# Designing a minibinder against a Halomonadaceae alpha/beta fold hydrolase

The target is an alpha/beta fold hydrolase from Halomonadaceae.

Target sequence: MHTLQARETPAGTRYWRAGHGPSVVLIHGVGLDATIWSAQFAALAERYDVIAYDMLGHGASPRPPSGCTLEDYTAQTCELMDALQIDTAAIVGFSMGGLVARLMALDHPQRCWALVILASVFERSPSQIEGVGERLAQVRAEGPAANVDSAIERWFSPAYRATHPQAIAHIRDMVASNDPDGYTASYALFGSEHNVGRDRLSQIDVPVLVATGDDDPGSTPAMARRLSQRLANAECRILPAMRHMFVMEHPRVATELIANFLTTHHCAHSRGEMQS

Starting minibinder: MRTIKSFENNPTPKEQEIAKKFEELAEESEEKAVEYIRELYEKYPSADVGFIPDDDIIKYNIKLEEE

This is the structural model for those sequences.
């Protein structure tokens, strides 16, 4: 990704694109940008048409509209796909991006051939709801940098933080440099929308992979299991000894996990489309 | 009975030794495999090690140094 020039859609969405074949769209988490996918982007582009983009209010993409909802974020995904002439894609969502991916499959099922939901919340406990509310209040009062160091402690293992200080500094700067209004709007949705589509999840008919780290304190193994149990066609993987940012901390495992799932279901999808 | 496969290319002799021990422990139980992964991080904090649990095929990597 760092050697590729970013592009922009007519609506102002910043994105990177590489490779050929079935399309795969990568959606980052709250406070981050598309560059968190650098390892997956490079590896998946060997076999897929891979797109990574900045969500509304993040990176170089536009702010969300006033009073935004998650539907504004799925509209952004659809606008991106339309601008690139992509009819269907596998949607890979990390954290808040997993909420967007979930809603894509519910509201735009004809645009999805597979769904991958990574480290994404579902059915938060009352104490977790309270904790997110406190962090949102800090962001509103003091800006995006207010709790970034405590977030990094939850996101990465102590070993990774000690041995990758430049990667940690990059993430700290990425989160702290967010537009305050865009970040706050997105964080509020991340906080409130943990149950998006809860009563509709059985309607998702594409293959779904649900995965999280065993040591993820916010997007817990119990959440991943409950989410997968409501889905009609899901695999659930709890990654041993891994934390929230496993796409960066464990790039080889994360890439193998995603690639193996996509390969299994792309072959079935492509064969069915050619015959129909 | 499970298949246990590395997806790491060109492992060093040290990584091959560690991979053999990982496979032996993973054959015994997932819990022993997890414990060994945590021990590896204590000894090699910059390592990139891990596995994807599965009923049929466990895939893993052992990479001790990233640069």
């Amino acid at each position: 990704m760092h050697t590729l020039q970013a592009r922009e859609t007519p609506a102002g969405t910043r994105y990177w694109r590489a490779g050929h074949g079935p399309s795969v769209v990568l959606i980052h988490g709250v406070g981050l940008d598309a560059t968190i996918w650098s390892a997956q982007f490079a590896a998946l582009a060997e076999r897929y048409d891979v797109i990574a983009y900045d969500m509304l209010g993040h990176g170089a993409s536009p702010r969300p509209p006033s009073g935004c909802t998650l539907e504004d974020y799925t509209a952004q995904t659809c606008e991106l796909m339309d601008a690139l002439q992509i009819d269907t894609a596998a949607i890979v969502g990390f954290s808040m991006g997993g909420l967007v991916a979930r809603l894509m499959a519910l509201d735009h099922p004809q645009r999805c051939w597979a769904l991958v939901i990574l480290a994404s919340v579902f059915e938060r406990s009352p104490s977790q709801i309270e904790g997110v509310g406190e962090r949102l209040a800090q962001v509103r009062a003091e800006g995006p940098a207010a709790n970034v160091d405590s977030a990094i402690e939850r996101w990465f293992s102590p070993a990774y933080r000690a041995t990758h200080p430049q990667a940690i500094a990059h993430i700290r700067d990425m989160v702290a440099s967010n537009d305050p209004d865009g970040y706050t709007a997105s964080y509020a949705l991340f906080g409130s929308e943990h149950n998006v589509g809860r009563d509709r999840l059985s309607q998702i008919d594409v293959p779904v992979l649900v995965a999280t780290g065993d040591d993820d304190p916010g997007s817990t193994p119990a959440m991943a299991r409950r989410l997968s149990q409501r889905l009609a066609n899901a695999e659930c993987r709890i990654l041993p000894a891994m934390r929230h940012m496993f796409v960066m901390e464990h790039p080889r495992v994360a890439t193998e996990l995603i690639a193996n799932f996509l390969t299994t279901h792309h072959c079935a999808h492509s064969r069915g489309e050619m015959q129909s | 009975m499970r298949t246990i496969k590395s997806f790491e290319n060109n492992p060093t002799p040290k990584e091959q030794e560690i991979a053999k021990k990982f496979e032996e422990l993973a054959e015994e139980s997932e819990e022993k495999a997890v414990e060994y992964i945590r021990e590896l991080y204590e000894k090699y904090p910059s390592a990139d090690v891990g596995f994807i649990p599965d009923d049929d095929i466990i895939k893993y990597n052992i990479k001790l140094e990233e640069e």

All structures and changes in binding described here are computed, not measured.

## N61M

What happens when Asn61, in the binder's third strand, becomes methionine? Computed binding goes down sharply. Asn61 rests against the target's Arg252, but with the longer, nonpolar methionine the complex cannot be placed reliably, so there are no new contacts to explain the drop. The starting design remains the parent sequence.

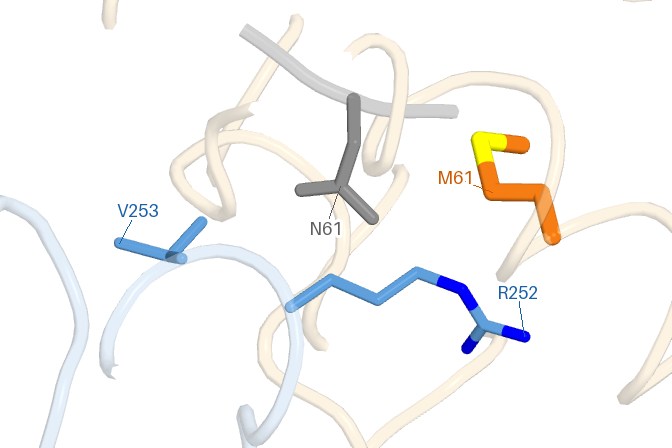
N61M laid onto the earlier pose near target Arg252 and Val253, with the old side chain gray, the new one orange and target residues blue. Throughout, dashed lines are the polar contacts of just the one model drawn; the discussion ignores those that don't recur across predictions.

## F7L

How does leucine compare with phenylalanine at binder loop position 7? It is expected to enhance affinity, and F7L enters the parent sequence. Phe7 lies against Arg252, Val253 and Glu256 on a target helix, while leucine keeps the last two. Binder Asp48 also trades its salt bridge with target Arg252 for a hydrogen bond to target His250, and binder Lys63 eases off Arg252. A compact aliphatic side chain may fit this helix better than a ring.

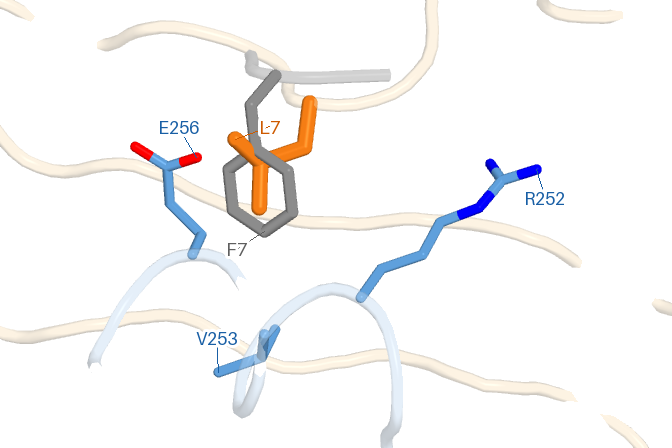
F7L beside target Arg252, Val253 and Glu256.

## K63Y

What does tyrosine do in place of Lys63, in the binder's third strand? The variant ranks far lower and is set aside. Lysine only grazes the target's Arg252, whereas tyrosine packs against it. Binder Asp48 gains contact with target His250 and a hydrogen bond to the Arg252 backbone, but binder Ser46 leaves target Thr163. The ring may disturb how the binder sits; added contacts alone do not secure a better prediction.

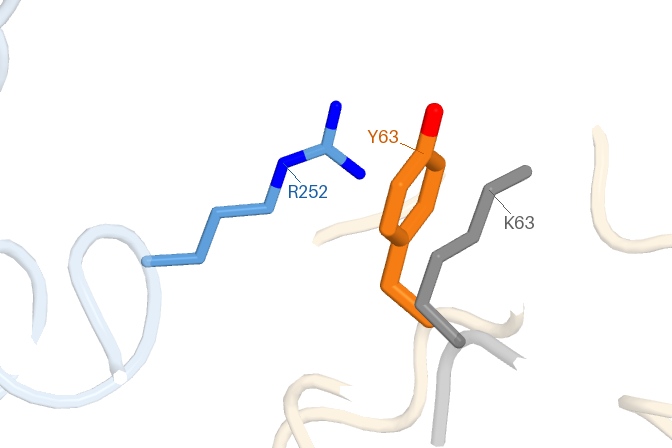
K63Y beside target Arg252.

## V34T

Does it matter if Val34, in the binder's second helix, becomes threonine? Computed binding is essentially unchanged, and valine stays. Both side chains rest on Pro240 in a target loop. Threonine has valine's branched shape with a hydroxyl replacing a methyl, which suggests that this contact tolerates some polarity when the shape is preserved.

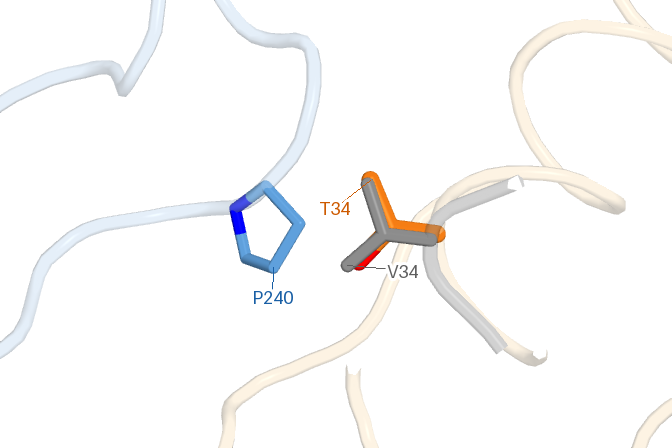
V34T beside target Pro240.

## Y41Q

And if Tyr41, further along that binder helix, becomes glutamine? This substitution is predicted to strengthen binding and joins F7L in the parent sequence. Tyrosine packs against the target's His250 and hydrogen-bonds to it. Glutamine instead bonds to the backbone of target Ala241. Its slim, flexible side chain ends in an amide, which plausibly suits the exposed backbone of this loop.

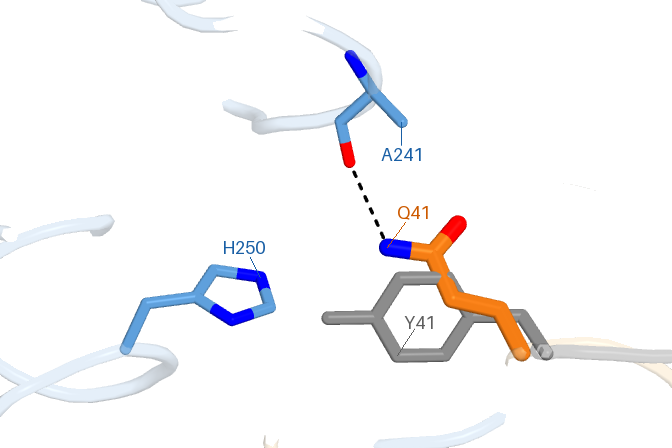
Y41Q with target Ala241 and His250.

## E66H

What follows from replacing Glu66, in the binder's tail, with histidine? The two designs rank about level, so the parent sequence stands. Glutamate by now lies against the target's His164, while histidine finds no lasting partner. That contact apparently contributes little.

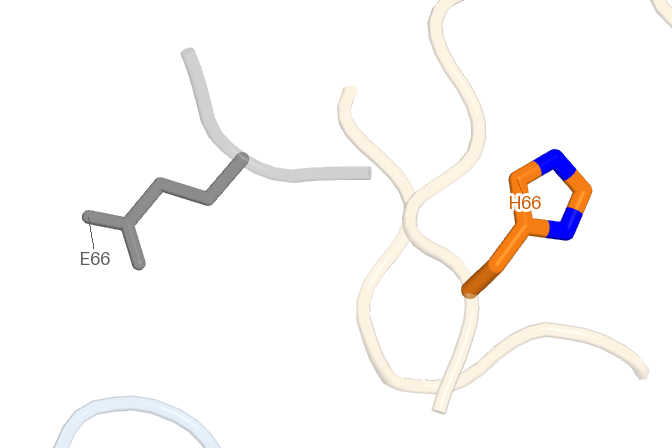
E66H, with the old binder laid onto the new pose and no target residue near enough to draw.

## N61L

How does leucine fare at binder position 61? It leaves predicted affinity about where it was, and asparagine is retained. Leucine keeps the contact with target Arg252 and adds Val253. Meanwhile, the backbone of binder Pro53 gains a hydrogen bond to target Arg237, and binder Ser46 loses target Thr163, changes that may cancel out. A nonpolar residue is therefore tolerated here. Methionine's result may reflect its shape, though it was tried in a different parent sequence.

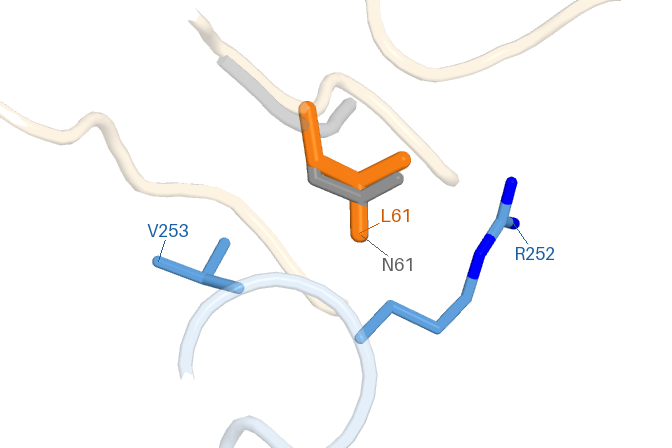
N61L beside target Arg252 and Val253.

## P45M

What is the effect of exchanging Pro45, in a binder loop, for methionine? The variant comes out far behind in the prediction, and proline stays. Pro45 only brushes Ala159 and Thr163 on a target helix, while methionine packs against Ala159. The contacts do not account for the loss. Because proline restricts the backbone, one possibility is that it holds this loop in shape.

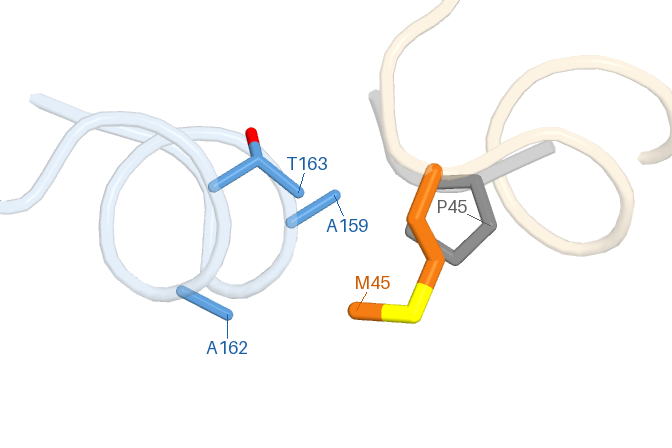
P45M near target Ala159, Ala162 and Thr163.

## I52M

How does the design respond when Ile52, in the binder's second strand, becomes methionine? The substitution is expected to reduce affinity and is not kept. Both residues pack against the target's Val253, Glu256 and Leu257, and binder Pro45 even settles onto target Ala159 and Thr163. With the same partners at position 52, the difference may lie in shape: branched isoleucine favors strands and could fill this largely nonpolar patch more snugly.

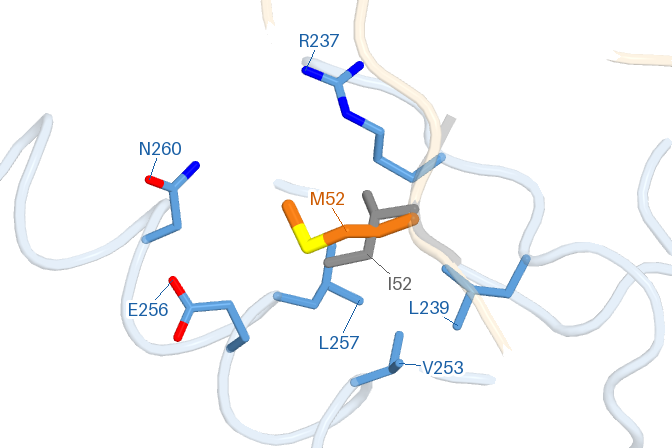
I52M among target Arg237, Leu239, Val253, Glu256, Leu257 and Asn260.

## S46N

What about asparagine in place of the binder's loop residue Ser46? Computed binding goes down, so serine remains. Either side chain touches the target's Thr163, and the variant also brings binder Leu7 against target Arg252. These contacts offer no clear cause, though the larger amide may be harder to accommodate beside Thr163.

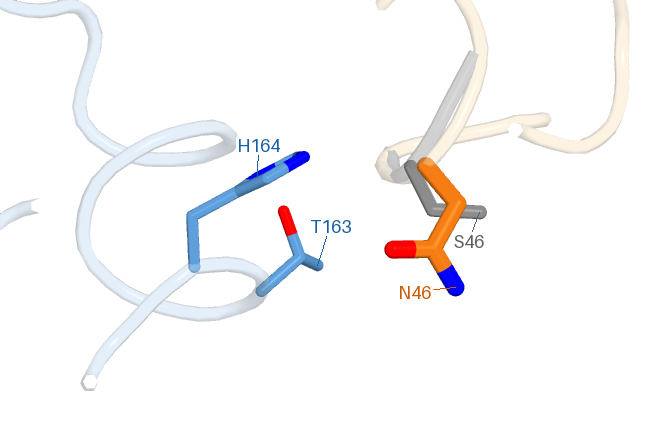
S46N near target Thr163 and His164.

## R38Q

What changes when glutamine replaces Arg38 in the binder's second helix? Binding is predicted to weaken greatly, and arginine is kept. Arg38 forms salt bridges with the target's Asp214 and Asp215 and rests on Ala241. Shorter, neutral glutamine loses the bridges and scarcely reaches Ala241. Binder Gln41 and Asp48 also lose their hydrogen bonds to the target.

Binder Leu7 gains contact with target Arg252, and the backbone of binder Val49 bonds to target His250, but these gains fall short. A positive charge facing the two aspartates probably anchors this region.

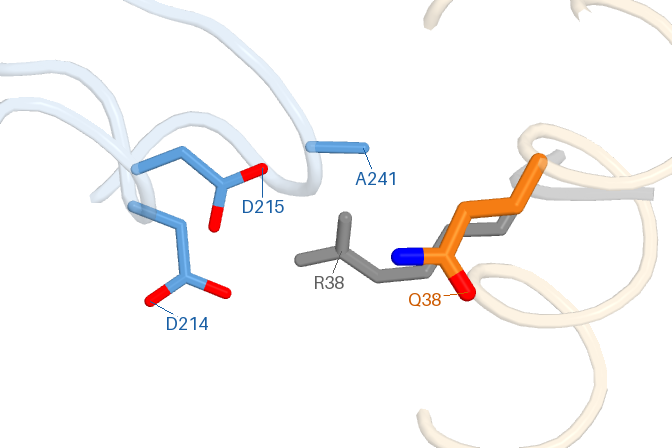
R38Q with target Asp214, Asp215 and Ala241.

## L7Y

Back at binder position 7, how does tyrosine compare with leucine? It ranks much lower, leaving the parent sequence as it is. Leu7 packs against the target's Val253 and Glu256, and its backbone now hydrogen-bonds to target Arg252. Tyrosine keeps only Glu256, although binder Lys63 regains Arg252. Both aromatic residues tried here trail leucine, supporting the idea that a smaller aliphatic group fits best.

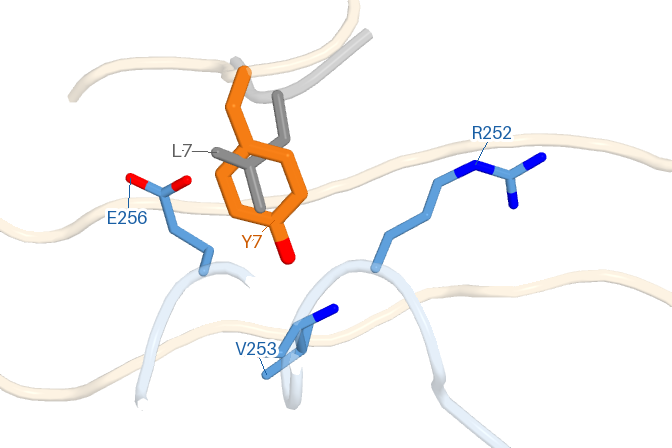
L7Y beside target Arg252, Val253 and Glu256.

## I37N

What happens if Ile37, in the binder's second helix, becomes asparagine? Computed binding falls steeply, and isoleucine stays. Ile37 makes only glancing contact with the target's Ala241, and asparagine makes none that persists. The binder shifts on the target, and its Ser46 leaves target Thr163. Isoleucine may support the binder's own packing, which a polar residue less suited to helices could unsettle.

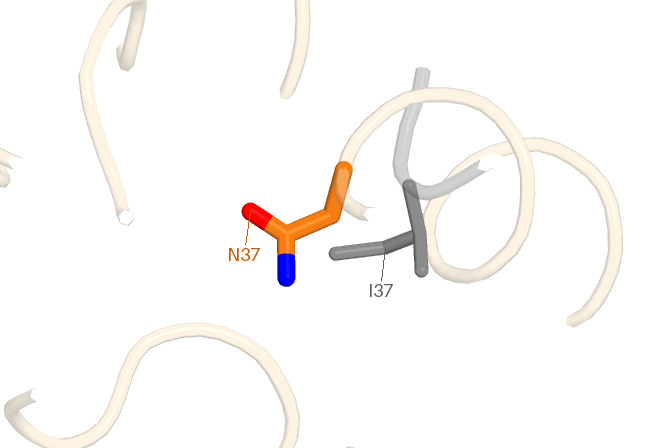
I37N, with the old binder laid onto the new pose and no target residue within drawing range.

## P53A

How does alanine serve in place of Pro53, in the loop after the binder's second strand? It comes out behind in the prediction and is not adopted. Proline packs against the target's Pro240, whereas alanine loses that contact and only skims target Arg237. The ring probably supplies both nonpolar surface and a stiffer backbone.

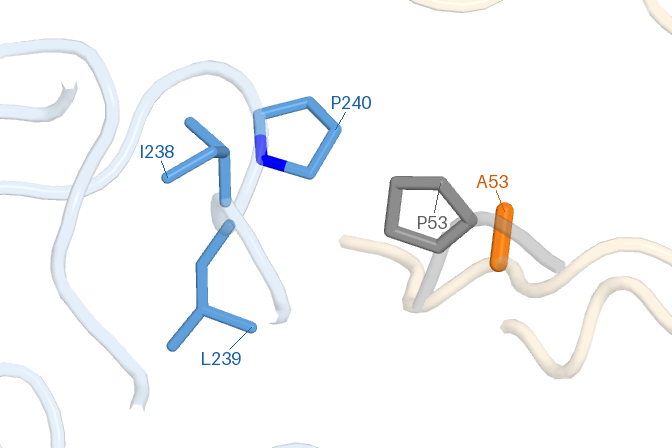
P53A near target Ile238, Leu239 and Pro240.

## What this target wants from a binder

The best design carries F7L and Y41Q. It ranks far higher than the start, and its interface is predicted with confidence.

Final minibinder: MRTIKSLENNPTPKEQEIAKKFEELAEESEEKAVEYIRELQEKYPSADVGFIPDDDIIKYNIKLEEE

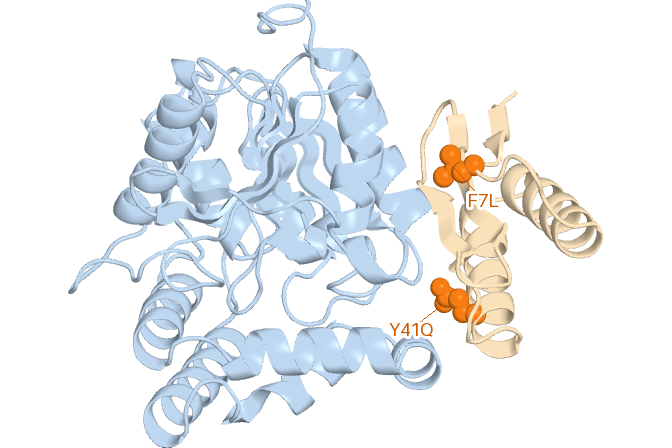
The final complex, with the target pale blue, the binder pale orange and side chains that differ from the start as orange spheres.

The predictions favor aliphatic side chains against the target helix bearing Val253, Glu256 and Leu257: leucine at binder position 7 and isoleucine at 52. They also favor arginine at binder position 38, facing target Asp214 and Asp215, and glutamine at 41, reaching the target's Ala241 backbone. Target Pro240 is covered by binder Val34, Phe51 and Pro53, while a small serine at binder position 46 suits target Thr163.

The model also pairs binder Glu8 with target Arg252, Asp48 with His250, Asp54 with Arg237, and Lys59 with Glu256 and Asn260, though no trial tests these binder residues directly.

On the binder, threonine at 34, leucine at 61 and histidine at 66 make little predicted difference. The predictions argue against aromatic residues at 7, tyrosine at 63, methionine at 52 or 61, and removing the charge at 38. They also favor keeping Ile37 and Pro45, which hardly meet the target but may hold the binder in shape.